Student: An exposed leucine sits among acidic residues on our target, a carrier domain-containing protein from Pseudomonadota.

The target sequence is MNDIEERLYALLIQEIPVSREGLTRDTTLEEIGLDSLATIEFMFQIEDQLGIRFDQTGTPPKTLGDVFDEVHAKLAEA

The starting antibody Fv is VH: QVQLVQSGAEVKKPGASVKVSCKAFGYTFTEHALHWVRQAPGQGLEWVGWINLRRGMTNYAQKFQGRVTMTRDTSISTAYMELSRLRSDDTAVYYCARLHIYFGYTDIWGQGTMVTVSS VL: DIQMTQSPSSVSASVGDRVTIACRASESSSKSLNWYQQRPGKAPQLLIYAITILESGVPSRFSGSGSGTDFTLTINSLQPEDFATYYCQQPIDFLRTFGGGTKLEIK

The two are predicted to dock like this:
């Protein structure tokens, strides 16, 4: 876990009524109640906060780890 | 005060287009999504589609694919819905409404815009 | 597409009555369902979200319940201001589909 991932957890719990405790990279978006619309909006918020842009051609994420991996990939391209 | 204010009533001929505006007040426009819902006279609520205000991403009900376009201008906190190739059964009140991203409910509705399509 | 079926389409009741309105979804994948009240000539207003949670300012005589595909709005001890049309709505994926509505009329 790194500073970027903790920042992403902080963003998540600001918008989603879940506690930080118990969230891991293996946590599914479904188990915390994120549907496709909510997931897309959350990812757009990440883009704005970090100044990155996600590709729109990939497989939809299923876990927080999938989202975090995409963030790491986009930050590495800078 | 938080509100959505829509453009005024429109009367159109079949085959024409209509563009309804929806201006947001009292909150940060891009931190919520908007959707459009219509209601024909004496009928129920019918979802038309939604727009993400950060990027302009849209998703439309299948019934409206190819005829509806939703856009926004974030510099003036205003969303738009354009419906083309109008038919008499498009006569309805059209609402813009603020969408809660996580729970999917709508807490703020515009006042509605009556669009009448008459031959 | 998701389809939402409400029943009954209308109900006639008296002040003080208990009324139950049903909503059935065509798919059981949603964990959320919302209820709206619409007075004639007015925009809808949120009553209940996340199946059971009352919106701020909504009287406690309103309650929501259900799971899977079957959901219920209950109004205990009807008041004159409760005569309106009620809509359920299921947010799933990108869809925000409404039920057909239930008109509650004074008897």
């Amino acid at each position: 876990m790194n500073d970027i991932e903790e920042r992403l957890y902080a963003l998540l719990i600001q918008e989603i009524p879940v506690s930080r405790e118990g969230l891991t990279r293996d946590t599914t978006l479904e188990e915390i109640g994120l549907d496709s619309l909510a997931t897309i909006e959350f990812m757009f918020q990440i883009e704005d906060q970090l100044g990155i842009r996600f590709d729109q051609t990939g497989t939809p994420p299923k876990t927080l780890g999938d989202v975090f991996d995409e963030v790491h990939a986009k930050l590495a391209e800078a | 005060q938080v509100q959505l204010v829509q453009s005024g009533a429109e009367v159109k001929k079949p085959g024409a287009s209509v563009k309804v505006s929806c201006k947001a007040f009292g909150y940060t426009f891009t931190e919520h999504a908007l959707h459009w819902v219509r209601q024909a006279p004496g009928q129920g609520l019918e979802w038309v589609g939604w727009i993400n205000l950060r990027r302009g991403m849209t998703n439309y009900a299948q019934k409206f694919q190819g005829r509806v376009t939703m856009t926004r201008d974030t510099s003036i906190s205003t969303a738009y819905m354009e419906l083309s190739r109008l038919r008499s059964d498009d006569t309805a009140v059209y609402y813009c409404a603020r969408l809660h991203i996580y729970f999917g409910y709508t807490d703020i509705w515009g006042q509605g815009t009556m669009v009448t399509v008459s031959s | 597409d998701i389809q939402m079926t409400q029943s009954p389409s209308s109900v006639s009741a008296s002040v003080g009555d208990r009324v139950t309105i049903a909503c059935r979804a065509s798919e059981s994948s949603s964990k959320s369902l919302n209820w709206y009240q619409q007075r004639p000539g007015k925009a809808p207003q949120l009553l209940i979200y996340a199946i059971t949670i009352l919106e701020s300012g909504v009287p406690s005589r309103f309650s929501g319940s259900g799971s899977g595909t079957d959901f219920t709005l209950t109004i205990n001890s009807l008041q004159p201001e409760d005569f309106a049309t009620y809509y359920c709505q299921q947010p799933i994926d990108f869809l925000r589909t409404f039920g057909g509505g239930t008109k509650l009329e004074i008897k």

How does the antibody meet that leucine?

Tutor: Target L37 lies against H:W50, H:L99, L:F94 and L:R96. H: and L: mark the antibody's heavy and light chains, unprefixed residues belong to the target, and numbering is sequential along each chain. All structures and binding effects here come from computation rather than measurement.

Student: What happens in the first trial, H:Y102L?

Tutor: It ranks lower, so the start remains the reference, our best design so far. This CDR-H3 tyrosine lies against I16, P17, I32, G33 and L34 and hydrogen-bonds to the I32 backbone. The variant has no reliable pose, but leucine probably covers this patch less well than an aromatic ring.

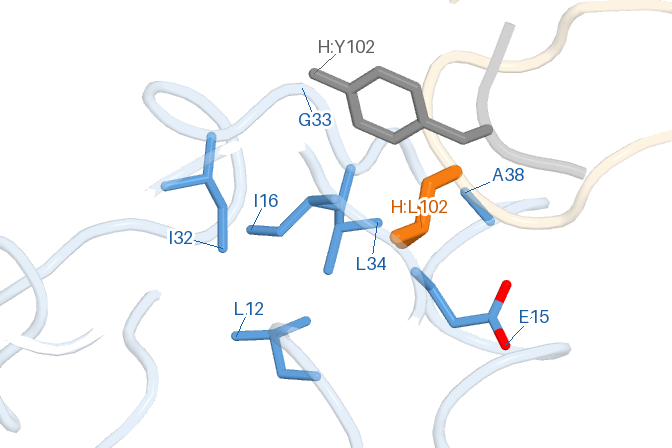
H:Y102L near I16, I32 and L34, with the old side chain gray, the new one orange and target residues blue. Only one of the repeated predictions is pictured each time, with dashes for its possible hydrogen bonds; some don't hold up in repeat predictions, and the text doesn't count them.

Student: And H:R54W, in CDR-H2?

Tutor: The calculation strongly disfavors it. The arginine rests on F44 and Q45 and forms a salt bridge with D48. Tryptophan cannot supply that charge pairing, a plausible cause, although its own placement is uncertain.

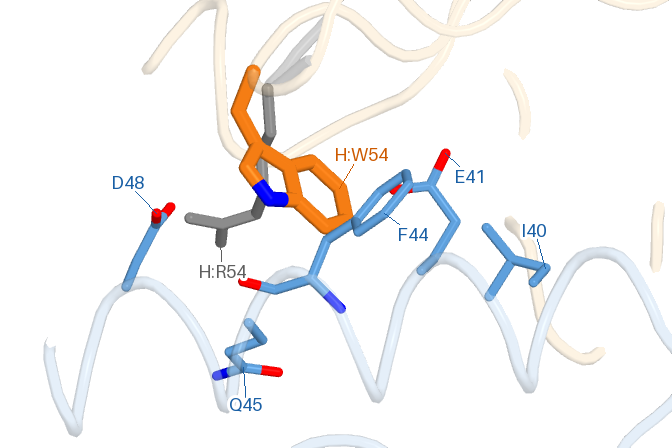
H:R54W laid onto the reference pose, near F44, Q45 and D48.

Student: How does L:S32F/L:P91V fare?

Tutor: It ranks higher and becomes the reference. In CDR-L1, serine has no steady target contact, while phenylalanine grazes G33. In CDR-L3, valine only brushes D35, as proline does. Such faint contacts do not explain the gain, and neither mutation can be credited alone.

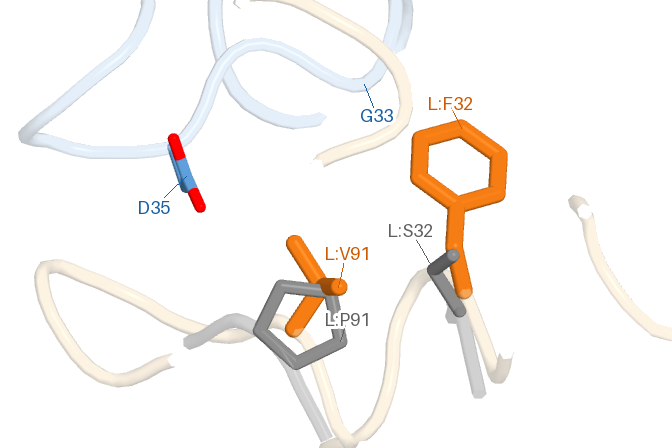
L:S32F/L:P91V beside G33 and D35.

Student: What about reversing a CDR-H1 charge with H:E31R?

Tutor: That is predicted to strengthen binding and is carried forward. Neither side chain contacts the target steadily, but elsewhere L:K31 gains packing and a salt bridge with D35, plus a hydrogen bond to the G33 backbone. Removing a negative charge may suit this acidic target.

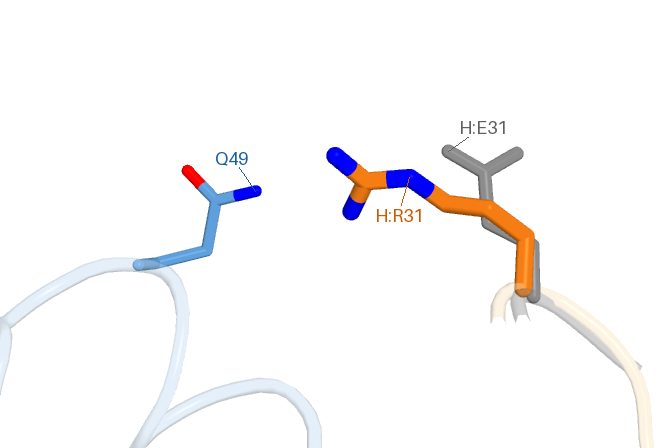
H:E31R shown with target Q49.

Student: What does H:Y102F/L:F94L do?

Tutor: It ranks about level, so the reference stays. H:F102 keeps most of the tyrosine's packing but loses L34 and the I32 hydrogen bond. L:L94 retains S36 and L37 but not I40. Elsewhere, gains including an H:R31 salt bridge to E15 may offset the loss of H:W50's contact with E41 and H:F103's with P17. The tyrosine hydroxyl seems dispensable in this combination.

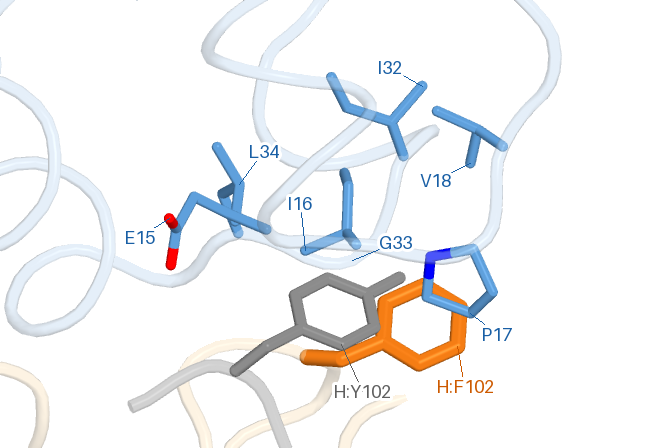
H:Y102F near I16, P17, I32 and G33.

Student: And L:D93R, in CDR-L3?

Tutor: It ranks far worse. The aspartate has backbone-mediated hydrogen bonds with D35 and L37, whereas the variant cannot be placed reliably. Arginine may be too bulky here or unwelcome near L:R96. An acidic target does not reward positive charge everywhere.

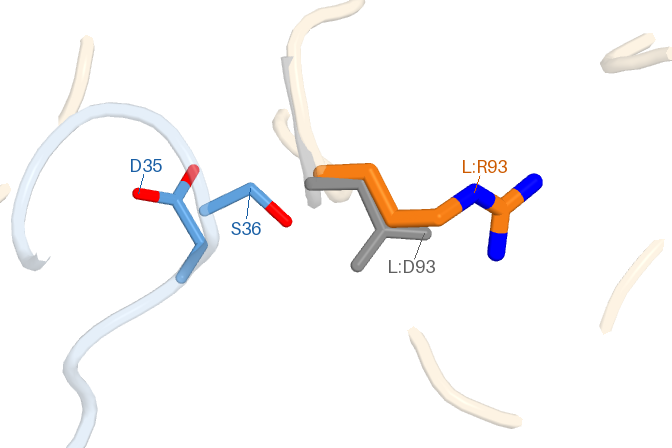
L:D93R beside D35 and S36.

Student: How about L:R96Y in the same loop?

Tutor: It is predicted to weaken binding greatly. The arginine pairs with D35 while lying against L37. No dependable pose emerges with tyrosine, which could offer a nonpolar surface but cannot replace the salt bridge.

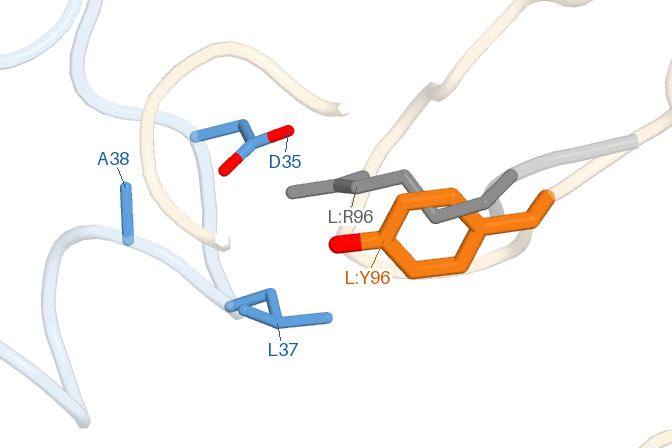
L:R96Y laid onto the reference pose, near D35, L37 and A38.

Student: What comes of H:I101T/H:Y102F/L:F94N?

Tutor: It ranks far lower, with no trustworthy pose. In the reference, H:I101 touches A38 and E41, H:Y102 covers the patch around I16, and L:F94 meets S36, L37 and I40. Since H:Y102F is tolerated in an earlier combination, suspicion falls on the smaller, polar threonine and asparagine, but this trial cannot separate them.

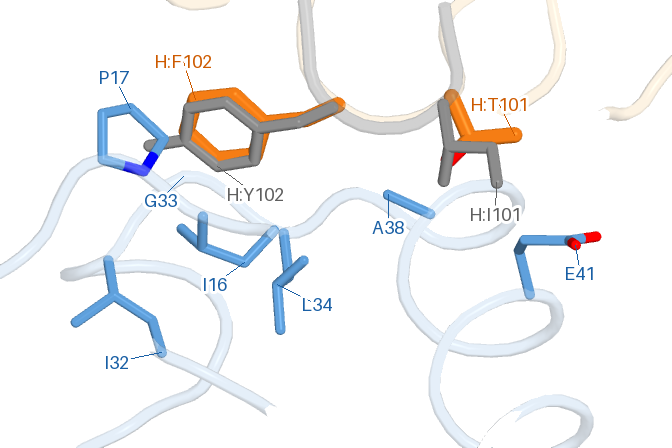
H:I101T/H:Y102F near I16, I32, A38 and E41.

Student: And H:R31H/H:I101L/L:D93Q?

Tutor: The calculation favors it, making it the reference. H:H31 hydrogen-bonds to E15, where arginine has no steady contact. H:L101 keeps A38 and E41 and also reaches E15, while L:Q93 trades the backbone hydrogen bonds for glancing contacts. Elsewhere, H:F103 gains packing and a backbone hydrogen bond with G33, though E41 loses its H:W50 contacts and H:N52 packing. This trial alone cannot apportion the credit.

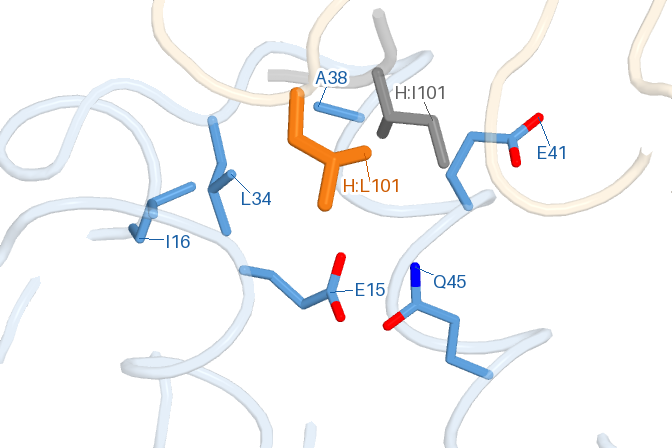
H:I101L near E15, A38 and E41.

Student: What if H:L101I restores just the isoleucine?

Tutor: That ranks far worse, so leucine stays. Isoleucine still touches A38 and E41 but misses E15. The H:H31 bond to E15 and the H:F103 contacts with G33 also disappear, although some earlier contacts return. The two side chains are isomers, so shape matters in this background: branching nearer the backbone may change how CDR-H3 sits.

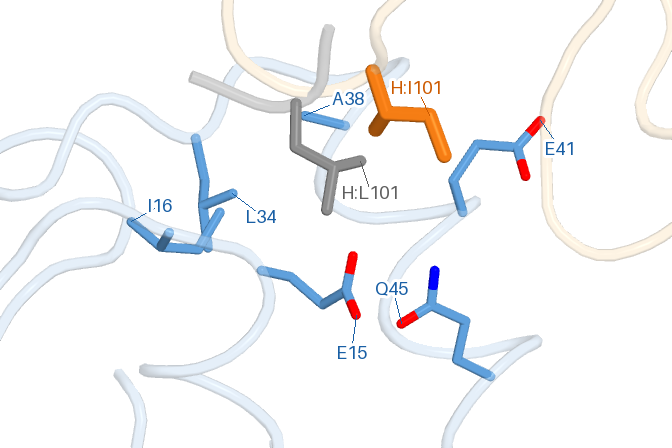
H:L101I near E15, A38 and E41.

Student: And restoring just the aspartate, with L:Q93D?

Tutor: The ranking is essentially unchanged, and glutamine stays. Aspartate hydrogen-bonds to S36, whereas glutamine skims D35, S36 and L37. Either seems acceptable, so an extra hydrogen bond need not bring an advantage.

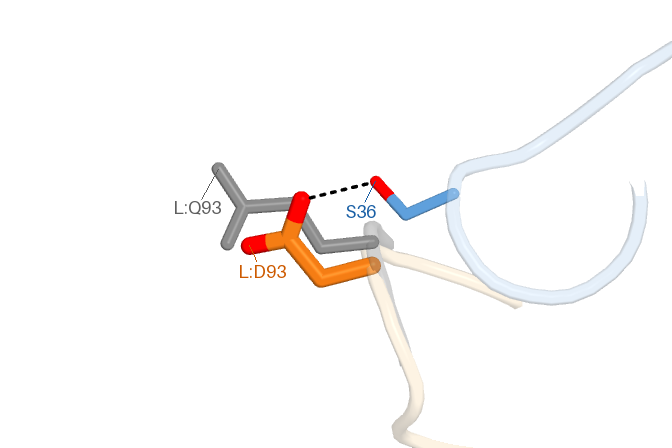
L:Q93D beside S36.

Student: How does H:R54K/H:L99A/L:F94L compare?

Tutor: It is strongly disfavored, and its pose is unresolved. The mutations alter the arginine that pairs with D48 and shrink side chains that lie against L37. Lysine keeps the charge but has less reach, and the smaller residues may leave L37 poorly covered. Any of these could contribute.

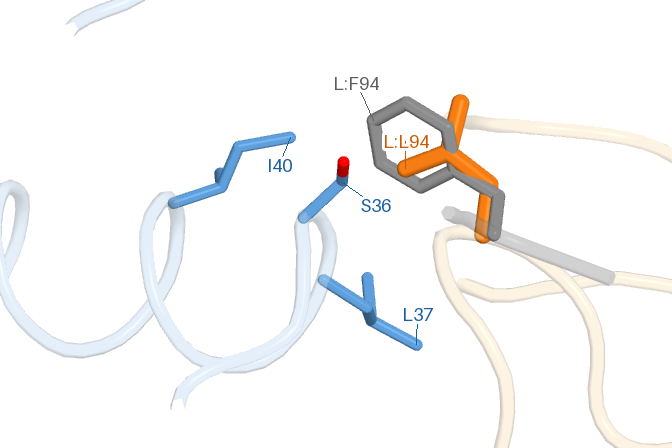
L:F94L near S36, L37 and I40.

Student: What about H:R54N/H:M57F/L:F32D?

Tutor: This ranks far lower. Asparagine cannot keep the D48 salt bridge, and a rigid ring replaces the flexible methionine against I40 and F44. L:F32 by now lies against E30, G33, L34 and D35, so aspartate there might be repelled. Without a reliable pose, the individual effects remain conjecture.

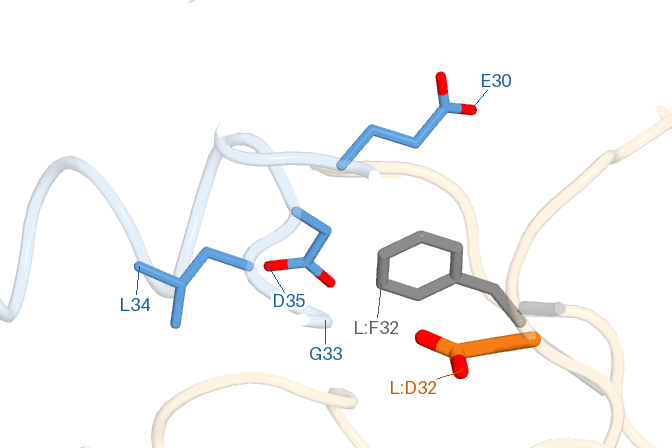
L:F32D laid onto the reference pose, near E30, G33, L34 and D35.

Student: And H:L99V/L:V91Q/L:R96K?

Tutor: Binding is predicted to weaken sharply. In the reference, H:L99 touches L37, L:V91 touches D35, and L:R96 engages both. The variant's contacts cannot be assigned, but keeping a positive charge is not enough when these neighbors change together.

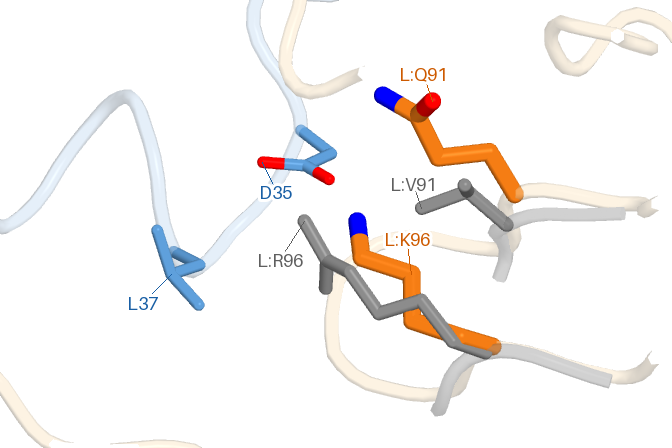
L:V91Q/L:R96K laid onto the reference pose, near D35 and L37.

Student: What does H:F103M do in CDR-H3?

Tutor: It ranks far worse. Phenylalanine rests on G33, with a hydrogen bond between their backbones. Methionine only grazes I16 and G33, and L:S30 loses its contact with E30. The ring may hold the loop where that backbone bond can form.

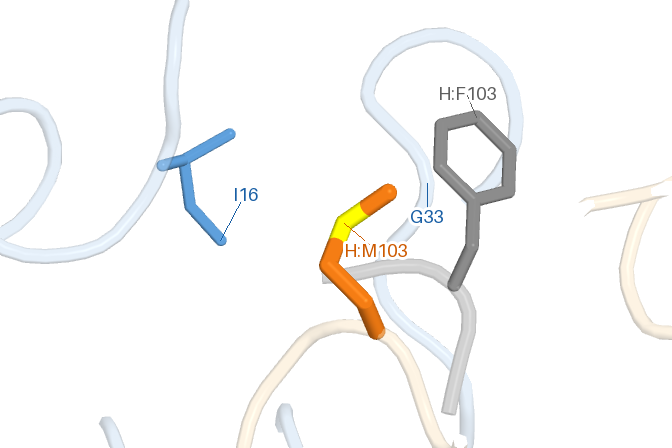
H:F103M beside I16 and G33.

Student: And H:N52I, in CDR-H2?

Tutor: It ranks better and becomes the reference. Asparagine hydrogen-bonds to E41 and touches F44, while isoleucine nestles against L37, I40 and F44. E41 gains a hydrogen bond to the H:A33 backbone instead. A nonpolar side chain probably suits this hydrophobic helix face better, particularly as E41 still has a partner.

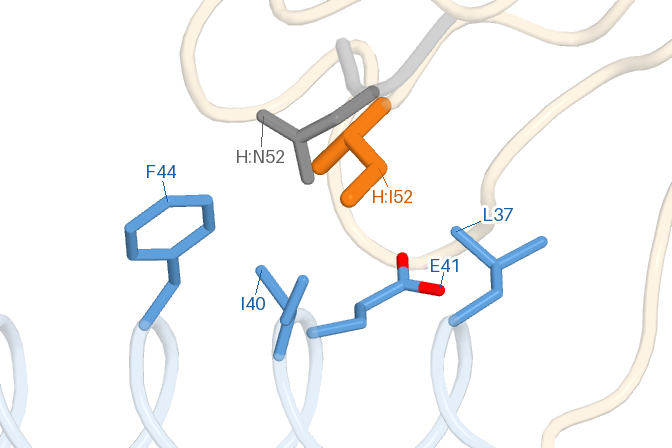
H:N52I near L37, I40, E41 and F44.

Student: Which design ranks highest overall?

Tutor: That one, which ranks far above the start and carries H:E31H/H:N52I/H:I101L/L:S32F/L:P91V/L:D93Q. Its interface is predicted with confidence.

Its sequence is VH: QVQLVQSGAEVKKPGASVKVSCKAFGYTFTHHALHWVRQAPGQGLEWVGWIILRRGMTNYAQKFQGRVTMTRDTSISTAYMELSRLRSDDTAVYYCARLHLYFGYTDIWGQGTMVTVSS VL: DIQMTQSPSSVSASVGDRVTIACRASESSSKFLNWYQQRPGKAPQLLIYAITILESGVPSRFSGSGSGTDFTLTINSLQPEDFATYYCQQVIQFLRTFGGGTKLEIK

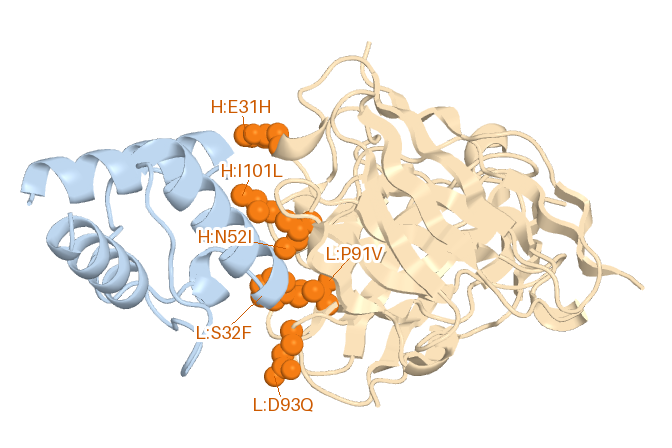
The final complex, with the target pale blue, the binder pale orange and side chains that differ from the start as orange spheres.

Student: So what does this target want from a binder?

Tutor: The predictions favor nonpolar cover over L37, I40 and F44, supplied by H:W50, H:I52, H:M57 and L:F94. Around it, they favor arginines that meet acids directly: L:R96 with D35 and H:R54 with D48. H:R55 also pairs with E47 and D48, though no trial varies it.

In CDR-H3, they favor leucine at H:101, an aromatic ring at H:102 over the I16 and I32 patch, and phenylalanine at H:103 against G33. L:F32 and L:V91 are favored as a pair, H:31 does better without its negative charge, and L:93 accepts aspartate or glutamine.

They argue against swapping H:R54 or L:R96 for aromatics, removing the rings at H:102 or H:103, restoring isoleucine at H:101, placing arginine at L:93, or shrinking several side chains around L37 at once.